# Mutations in a nanobody designed against a DNA methyltransferase

Target, methylated-DNA--protein-cysteine methyltransferase from Thermotogaceae: MFSMRVPGNISVQTENGKVVKIILGSNETEGSEEILREIEEYLSGQRKSFSFQVEIRGTPFQKRVWEEVRKIPYGETKTYSEIAKKLGTSPRAVGQALSKNPLPLYIPCHRVVSKKGLGGFSAGLEWKKYLIDLERFRK

Starting nanobody (VHH): QVQLVESGGGLVQAEGSLRLSCLVSGDIFNSYRKGWYRQAPGKQREFVARILPGDVEMYADSVRGRFTISKDNSKKTLYLQMGSLQPEDTAVYYCRLVGRESYWGQGTQVTVSS

The predicted pose of the binder on its target:
Amino acid sequence: MFSMRVPGNISVQTENGKVVKIILGSNETEGSEEILREIEEYLSGQRKSFSFQVEIRGTPFQKRVWEEVRKIPYGETKTYSEIAKKLGTSPRAVGQALSKNPLPLYIPCHRVVSKKGLGGFSAGLEWKKYLIDLERFRK
Amino acid sequence: QVQLVESGGGLVQAEGSLRLSCLVSGDIFNSYRKGWYRQAPGKQREFVARILPGDVEMYADSVRGRFTISKDNSKKTLYLQMGSLQPEDTAVYYCRLVGRESYWGQGTQVTVSS
């Protein structure tokens, strides 16, 4: 069966009861136990969506990119070019917006890949590969 | 009454190994999320390792590749196998179980000499 070792720890920052940042690969654990439990359930393949509330901060363009990325179903991927074409922009602009994603997992930028491979990921390619493989195994 | 009892700490030379155990009394062992934390002198308590659902393992970056978390449900015992120990691993190590409530053990001292 699929054997998983999560690449690192996670941490969550909240303001006024809403998640404002998720950090993959933190040495410290911050966040409420309820929110951390949902993320841990996701990382172990026991959860596909979250119930916690978020506050998404970014430019209007970044938010359009992130909203489009959130439409990519669990276990599926899209290319930077596909997202860029839908938004009337360039793949490089999409990549820049995704590099600023404050809420990885909730905004599933790991589901956006290049035609030739994984592309980039702010937390590193070990995390991106883990998340893609997890979702394909659990689909 | 729930109790978490850590054991297996001690003094060890750098590059040495230790295995920590946490014996859990009570019926919560199987259902509660379980892990290890540590607190070095003058520092805040930090995450070391956790077992997630489905026996998925999670580690702090500083210990990944050197430490291994495991459990034995029949013995209600959580383990931490620590290898390649370095002086910066010196800390009090705590077992923690989290579910409807959160429980901490009393801690066990690990001291790594150079």
């Amino acid at each position: 069966m699929f054997s998983m070792r999560v690449p690192g720890n996670i941490s969550v920052q909240t303001e006024n009861g809403k998640v404002v940042k998720i950090i993959l690969g933190s040495n410290e654990t911050e966040g409420s136990e309820e929110i951390l439990r949902e993320i841990e359930e996701y990382l172990s393949g026991q959860r596909k969506s979250f119930s916690f509330q978020v506050e998404i901060r970014g430019t209007p363009f970044q938010k359009r990119v992130w909203e489009e990325v959130r439409k990519i179903p669990y276990g599926e991927t899209k290319t930077y070019s596909e997202i860029a074409k839908k938004l009337g922009t360039s793949p490089r602009a999409v990549g820049q917006a995704l590099s600023k994603n404050p809420l990885p997992l909730y905004i599933p930028c790991h589901r956006v890949v290049s035609k030739k491979g994984l592309g980039g990921f702010s937390a590193g390619l070990e995390w991106k590969k883990y998340l893609i493989d997890l979702e394909r195994f659990r689909k | 009454q729930v109790q978490l009892v850590e054991s297996g700490g001690g003094l060890v030379q750098a590059e040495g190994s230790l295995r920590l155990s946490c014996l859990v009394s009570g019926d919560i062992f199987n259902s509660y999320r379980k892990g290890w934390y540590r607190q070095a002198p003058g520092k805040q308590r930090e995450f070391v390792a956790r077992i997630l659902p489905g026996d998925v393992e999670m580690y702090a970056d500083s210990v990944r590749g050197r430490f291994t978390i495991s459990k034995d449900n029949s013995k209600k015992t959580l383990y931490l196998q620590m290898g390649s120990l370095q002086p910066e691993d010196t800390a009090v190590y705590y077992c923690r179980l989290v579910g409807r409530e959160s429980y901490w053990g009393q801690g066990t001292q690990v001291t790594v000499s150079s």

The target site comprises an N-terminal loop (Phe2 to Asn9), a helical face bearing Glu33, Arg37, Glu40 and Ser44, and nearby residues including Gln46, Glu126 and Arg138. The binder meets it with all three complementarity-determining regions (CDRs) and part of its framework. Numbering is sequential along each chain and follows no antibody scheme. Every structure and binding outcome here is computed rather than measured.

(1) The first candidate carries Arg50Gly + Pro53Gly in CDR2. Binder Arg50 packs against target Glu40 and forms a salt bridge with it, while Pro53 rests on target Ser44 and Gln46. The predicted strength of binding shrinks sharply, and the starting design remains the parent sequence. No reliable pose emerges, plausibly because the glycines remove both side chains and loosen the loop.

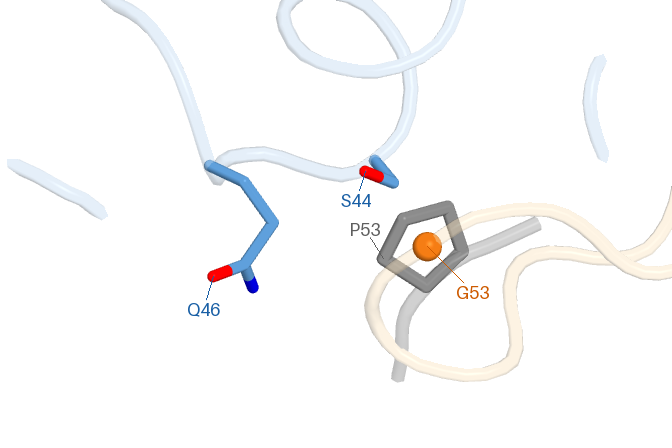
Pro53Gly laid onto the parent pose near target Ser44 and Gln46, with the old side chain gray, the new residue orange and the target blue. The close-ups each come from a single predicted structure, whose polar contacts are dashed; some don't hold up in repeat predictions, and the text doesn't count them.

(2) Val98Met replaces a CDR3 valine that packs against target Glu33. Should the binder carry it, predicted affinity rises greatly, making this the parent sequence. Met98 only grazes target Glu33 and Arg37, binder Arg96 loses its salt bridge to Glu33, and binder Arg50 stops packing against Glu40. These contacts do not explain the gain.

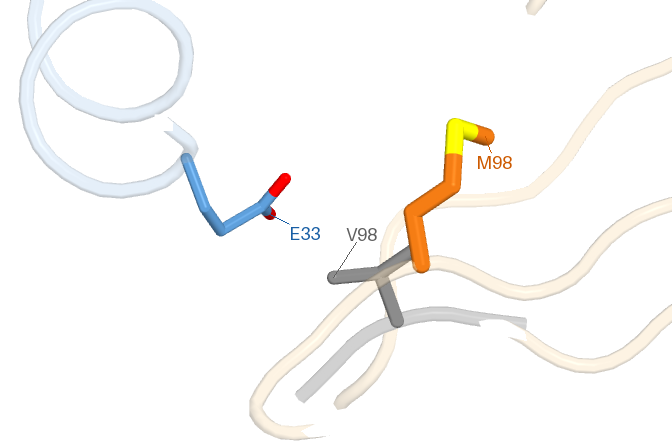
Val98Met beside target Glu33.

(3) Arg50Lys alters the arginine that now hydrogen-bonds to target Asn9 and Thr29 and pairs with Glu40. Modelled affinity stands below that of the parent sequence, which is kept. Lys50 retains Asn9 and Glu40 but misses Thr29. Binder Pro53 loses its packing and Glu57 its backbone bond to target Met4, although the Arg96 bridge returns. Charge alone seems insufficient: arginine's branched tip can serve more partners and may help seat CDR2.

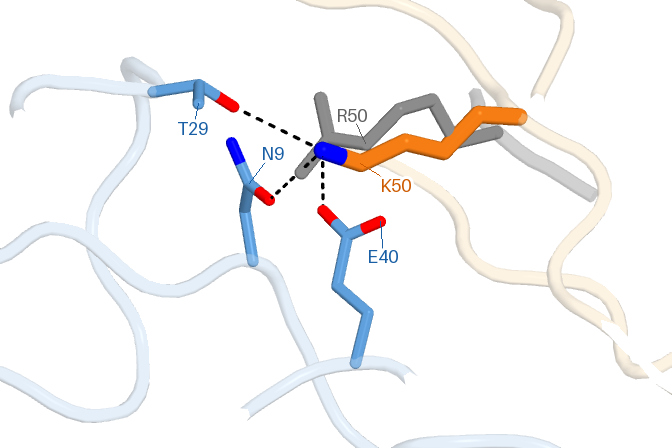
Arg50Lys among target Asn9, Thr29 and Glu40.

(4) Gly54Arg + Tyr59Gly changes two lightly engaged CDR2 residues. Gly54 brushes target Met4 and Gln46, and Tyr59 skims target Val6, Gly8 and Asn9. Engagement is predicted to fade markedly, and the pair is dropped. The binder cannot be placed with confidence. Losing the tyrosine may destabilize the end of CDR2, but the added arginine could also be responsible.

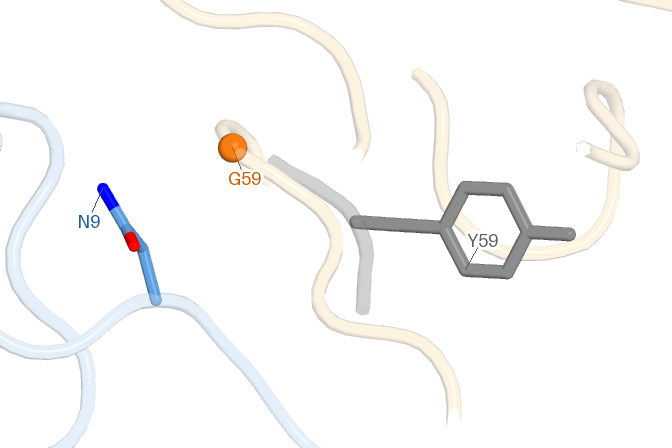
Tyr59Gly laid onto the parent pose near target Asn9.

(5) Arg50Gln + Val56Pro replaces the binder's link to target Asn9, Thr29 and Glu40, along with a valine lying against target Met4 and Ser44. Computed affinity is much decreased relative to the parent sequence, which stays. No dependable complex results. Glutamine cannot form the salt bridge, and proline may distort the backbone beside binder Glu57, which pairs with the target loop.

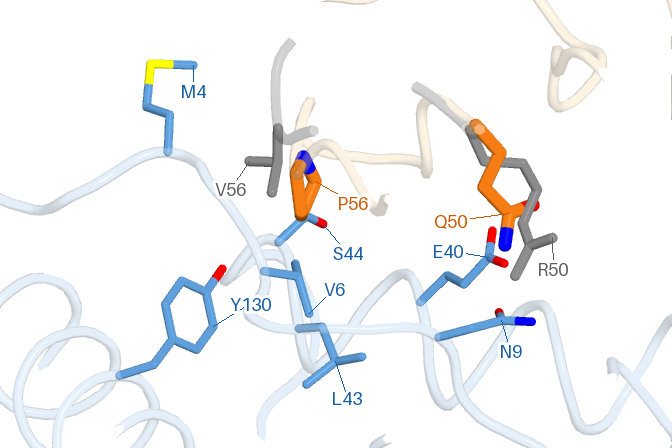
Arg50Gln + Val56Pro laid onto the parent pose near target Met4, Asn9, Glu40 and Ser44.

(6) Pro53Leu + Asp55Glu exchanges the proline on target Ser44 and Gln46 and an aspartate that just reaches target Met4. Predicted binding strength shrinks considerably, so neither is retained. Leu53 packs only against Gln46, and Glu55 finds no lasting partner. Proline's compact, rigid ring may fit this helix end better than leucine does.

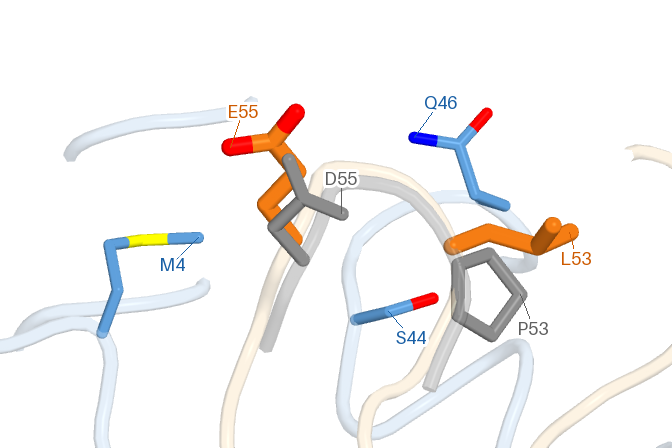
Pro53Leu + Asp55Glu with target Met4, Ser44 and Gln46.

(7) Gly54Asn + Met98Ile alters two glancing contacts, the first with target Met4 and Gln46, the second with target Glu33 and Arg37. With both mutations, affinity is expected to fall, and the parent sequence stands. Asn54 hydrogen-bonds to the target Ser44 backbone, while Ile98 packs against Glu33. Binder Arg96 regains its bridge, but binder Arg33 stops packing against Glu40. Isoleucine, β-branched like valine, may recreate the less favored starting arrangement.

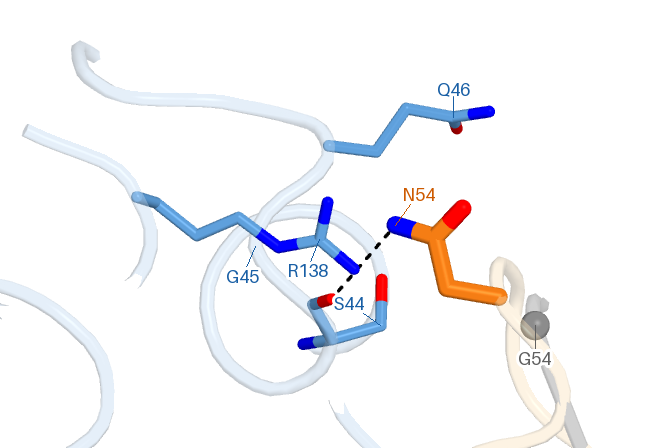
Gly54Asn with target Ser44, Gly45, Gln46 and Arg138.

(8) Gly54Asn + Gly99Asp combines the same CDR2 mutation with one at a CDR3 glycine that skims target Glu33 and Arg37. Predicted affinity turns out far lower, and the candidate is discarded. Asn54 again bonds to target Ser44, Asp99 forms a salt bridge with Arg37, and binder Arg50 and Arg96 recover their starting contacts. These gains leave the loss unexplained, although placing a carboxylate near target Glu33 may be costly.

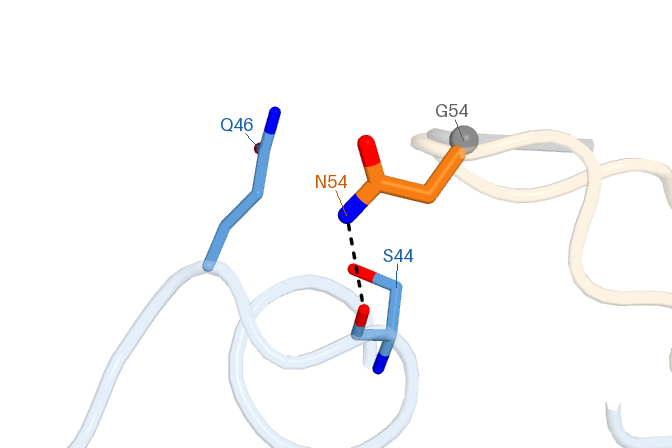
Gly54Asn with target Ser44 and Gln46.

(9) Arg50Asn + Gly99Asp changes that glycine again, together with the arginine bound to target Asn9, Thr29 and Glu40. Modelled engagement fades steeply, leaving the parent sequence in place. No convincing pose is found. Asparagine is short and neutral, so it probably cannot span the three partners.

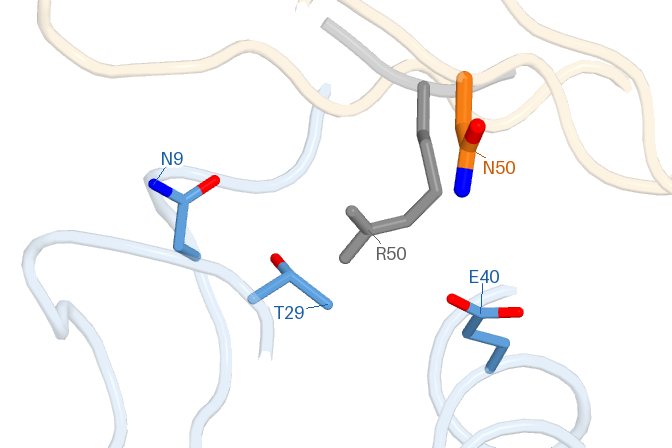
Arg50Asn with target Asn9, Thr29 and Glu40.

(10) Arg33Leu + Leu52Val alters residues facing the target helix. Binder Arg33, in CDR1, bridges target Glu33 and Glu40 and packs against Arg37 and Glu40, while binder Leu52 covers Glu40 and Ser44. Computed affinity is greatly decreased, and both are set aside. The binding geometry becomes uncertain. Leucine likely leaves the two glutamates short of a countercharge, and valine offers less reach.

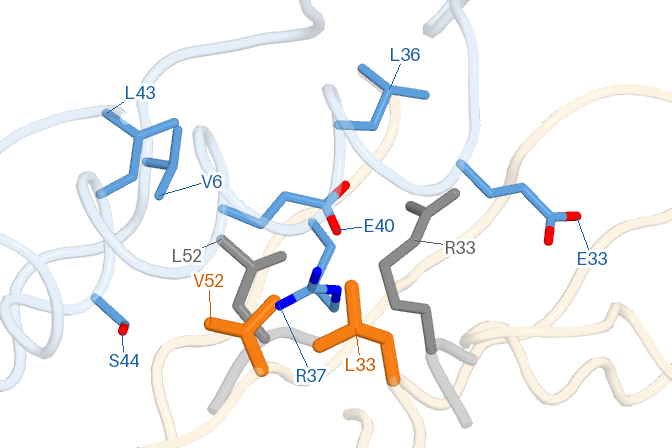
Arg33Leu + Leu52Val with target Glu33, Arg37, Glu40 and Ser44.

(11) Ser31Thr + Gly99Ala adds a methyl group to each of two binder residues that graze target Arg37, with Gly99 also brushing Glu33. The predicted strength of binding shrinks substantially, and the parent sequence is unchanged. Neither new residue holds a steady target contact, and losing such light touches hardly explains so large an effect.

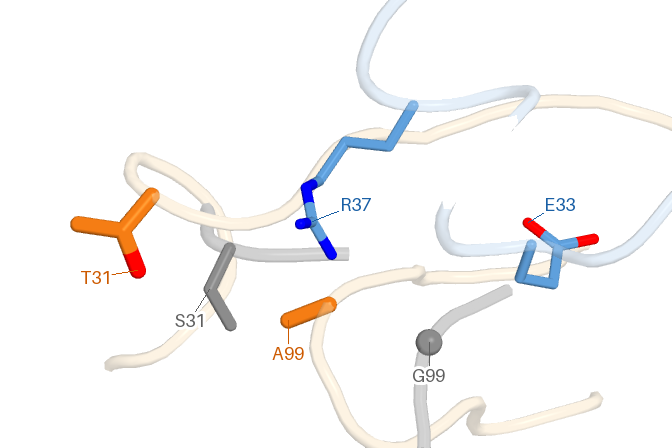
Ser31Thr + Gly99Ala with target Glu33 and Arg37.

(12) Gly54Ala + Asp55Ser modifies the CDR2 turn, where both residues lightly touch target Met4 and Gly54 also reaches Gln46. Should the binder carry this pair, predicted affinity falls, so it is not adopted. Ala54 grazes target Ser44 and Gln46, Ser55 has no stable partner, and binder Pro53 stops packing against Gln46. A small change in the turn's shape could account for this.

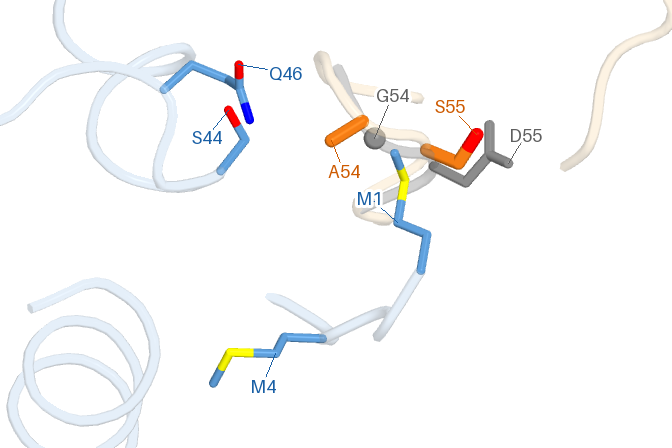
Gly54Ala + Asp55Ser with target Met1, Met4, Ser44 and Gln46.

(13) Leu52Ile + Gly99Ser replaces the leucine on target Glu40 and Ser44 and the glycine near target Glu33 and Arg37. Modelled affinity stands far below that of the parent sequence, which is retained. Ile52 keeps only Glu40, and Ser99 brushes Glu33. Binder Pro53 moves from Ser44 and Gln46 to Glu40, binder Arg33 leaves Arg37, and framework Phe47 gains a backbone bond to target Asn27. The pattern suggests that the whole binder shifts.

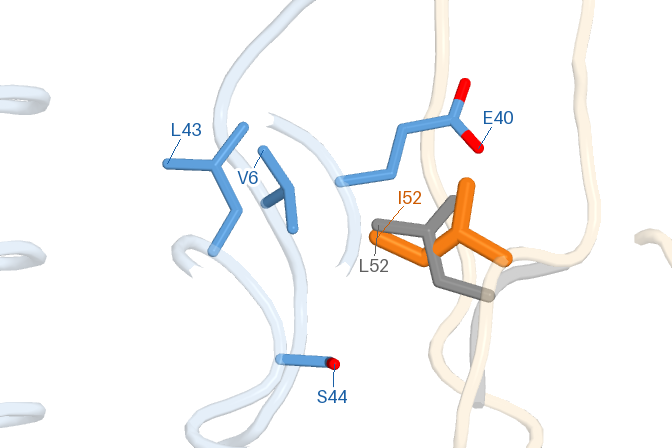
Leu52Ile with target Val6, Glu40, Leu43 and Ser44.

(14) Tyr59Gln + Gly99Ser repeats the serine and replaces the tyrosine that skims target Val6, Gly8 and Asn9. Predicted affinity turns out higher, and this becomes the parent sequence. Gln59 lightly touches target Arg5 through Asn9, Ser99 hydrogen-bonds to target Arg37, and framework Thr68 gains a hydrogen bond to Arg5. Neutral hydroxyls may suit these arginines, though neither mutation can be credited alone.

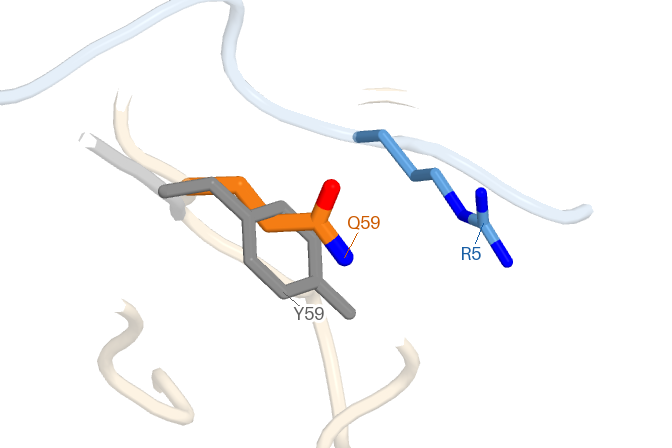
Tyr59Gln beside target Arg5.

(15) Gln59Tyr + Ser102Asp reverts the glutamine lying along the target's N-terminal loop and changes a CDR3 serine with no regular target contact. Engagement is expected to fade strongly, so Gln59 and Ser102 stay. Tyr59 packs against target Arg5, binder Glu57 ceases to, and Asp102 sits near target Glu33. Binder Pro53 loses its packing, while Met58 gains contact with target Glu40. Charge repulsion and a displaced CDR2 are both plausible causes.

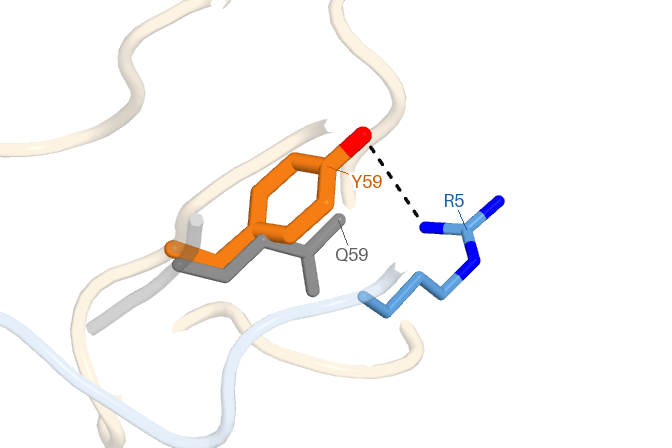
Gln59Tyr beside target Arg5.

(16) Arg33Leu + Met98Lys replaces the arginine bridging target Glu33 and Glu40 and the methionine grazing Glu33. Computed affinity is heavily decreased relative to the parent sequence, which carries on. The complex has no well-defined pose. A positive charge in CDR3 apparently does not substitute for the one removed from CDR1.

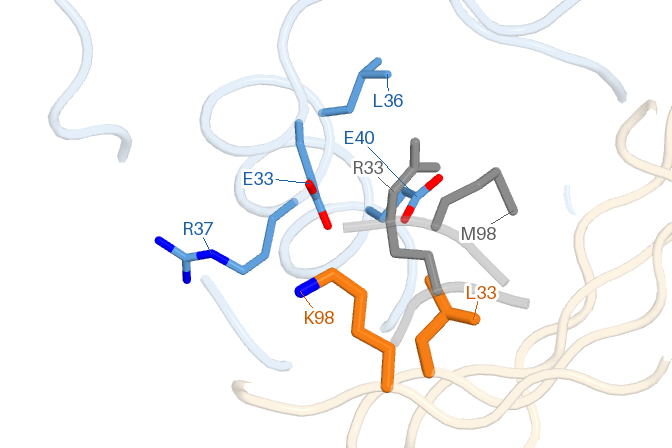
Arg33Leu + Met98Lys with target Glu33, Leu36, Arg37 and Glu40.

(17) Glu57Val + Met58His alters the edge of CDR2. Glu57 makes backbone hydrogen bonds with target Met4 and Val6 and holds Arg5 by packing and a salt bridge, while Met58 lies against target Val6 and Asn9. Predicted binding strength shrinks sharply, and the pair is rejected. No trustworthy pose remains. Valine forfeits the charge pair, and histidine may fit poorly where flexible, nonpolar methionine sits.

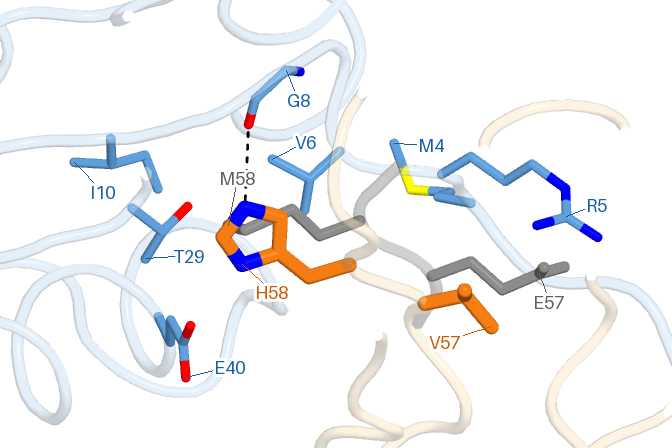
Glu57Val + Met58His with target Met4, Arg5, Val6 and Gly8.

(18) Gly54Phe + Arg96Lys changes residues that now only brush target Gln46 and Glu28, respectively. With this pair, affinity is predicted to rise, and both are kept. Phe54 packs against target Ser44, Gln46 and Arg138. Lys96 has no persistent target contact, and binder Arg33 loses its packing against Glu40 but keeps the salt bridge. The broad aromatic ring plausibly adds buried surface, although its effect is not isolated.

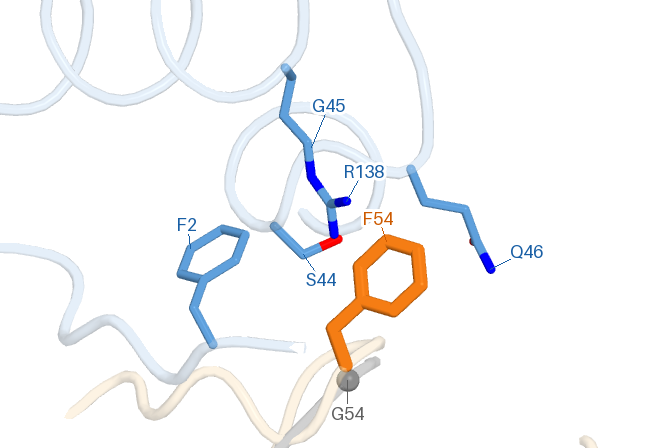
Gly54Phe with target Phe2, Ser44, Gln46 and Arg138.

The best design carries Gly54Phe + Tyr59Gln + Arg96Lys + Val98Met + Gly99Ser. It is predicted to bind far better than the starting nanobody, with a confidently modelled interface.

Final sequence: QVQLVESGGGLVQAEGSLRLSCLVSGDIFNSYRKGWYRQAPGKQREFVARILPFDVEMQADSVRGRFTISKDNSKKTLYLQMGSLQPEDTAVYYCKLMSRESYWGQGTQVTVSS

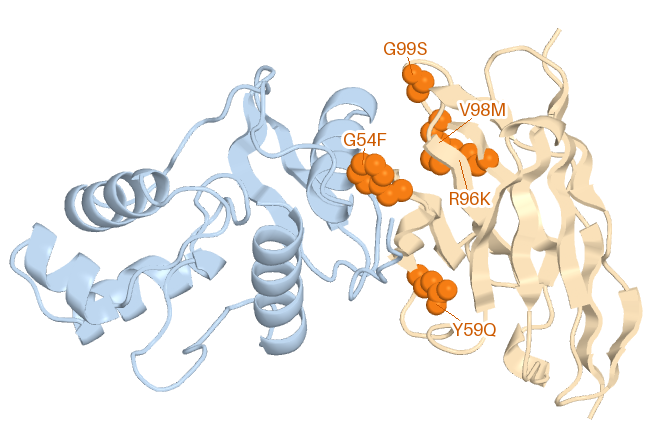
The final complex, with the target pale blue, the binder pale orange and side chains that differ from the start as orange spheres.

The predictions favor a binder that meets the target helix with arginines: Arg33 for target Glu33 and Glu40, and Arg50 for target Glu40 and Asn9, where even lysine falls short. In CDR2 they favor nonpolar Leu52, Pro53, Phe54 and Val56 around target Ser44, followed by acidic Glu57 for target Arg5 and flexible Met58 for Val6 and Asn9. Binder Arg64 and Arg100 add salt bridges to target Glu126 and Glu34, though neither is tested by mutation.

Methionine at binder position 98 is the only gain traced to a single mutation. Neutral, polar Gln59 and Ser99 are favored as a pair, as are Phe54 and Lys96. The predictions disfavor candidates that remove binder Arg33 or Arg50, pull Pro53 off target Ser44 and Gln46, or put aspartate in CDR3 near target Glu33, although most of this evidence comes from paired mutations. An added hydrogen bond or salt bridge does not by itself signal stronger predicted binding.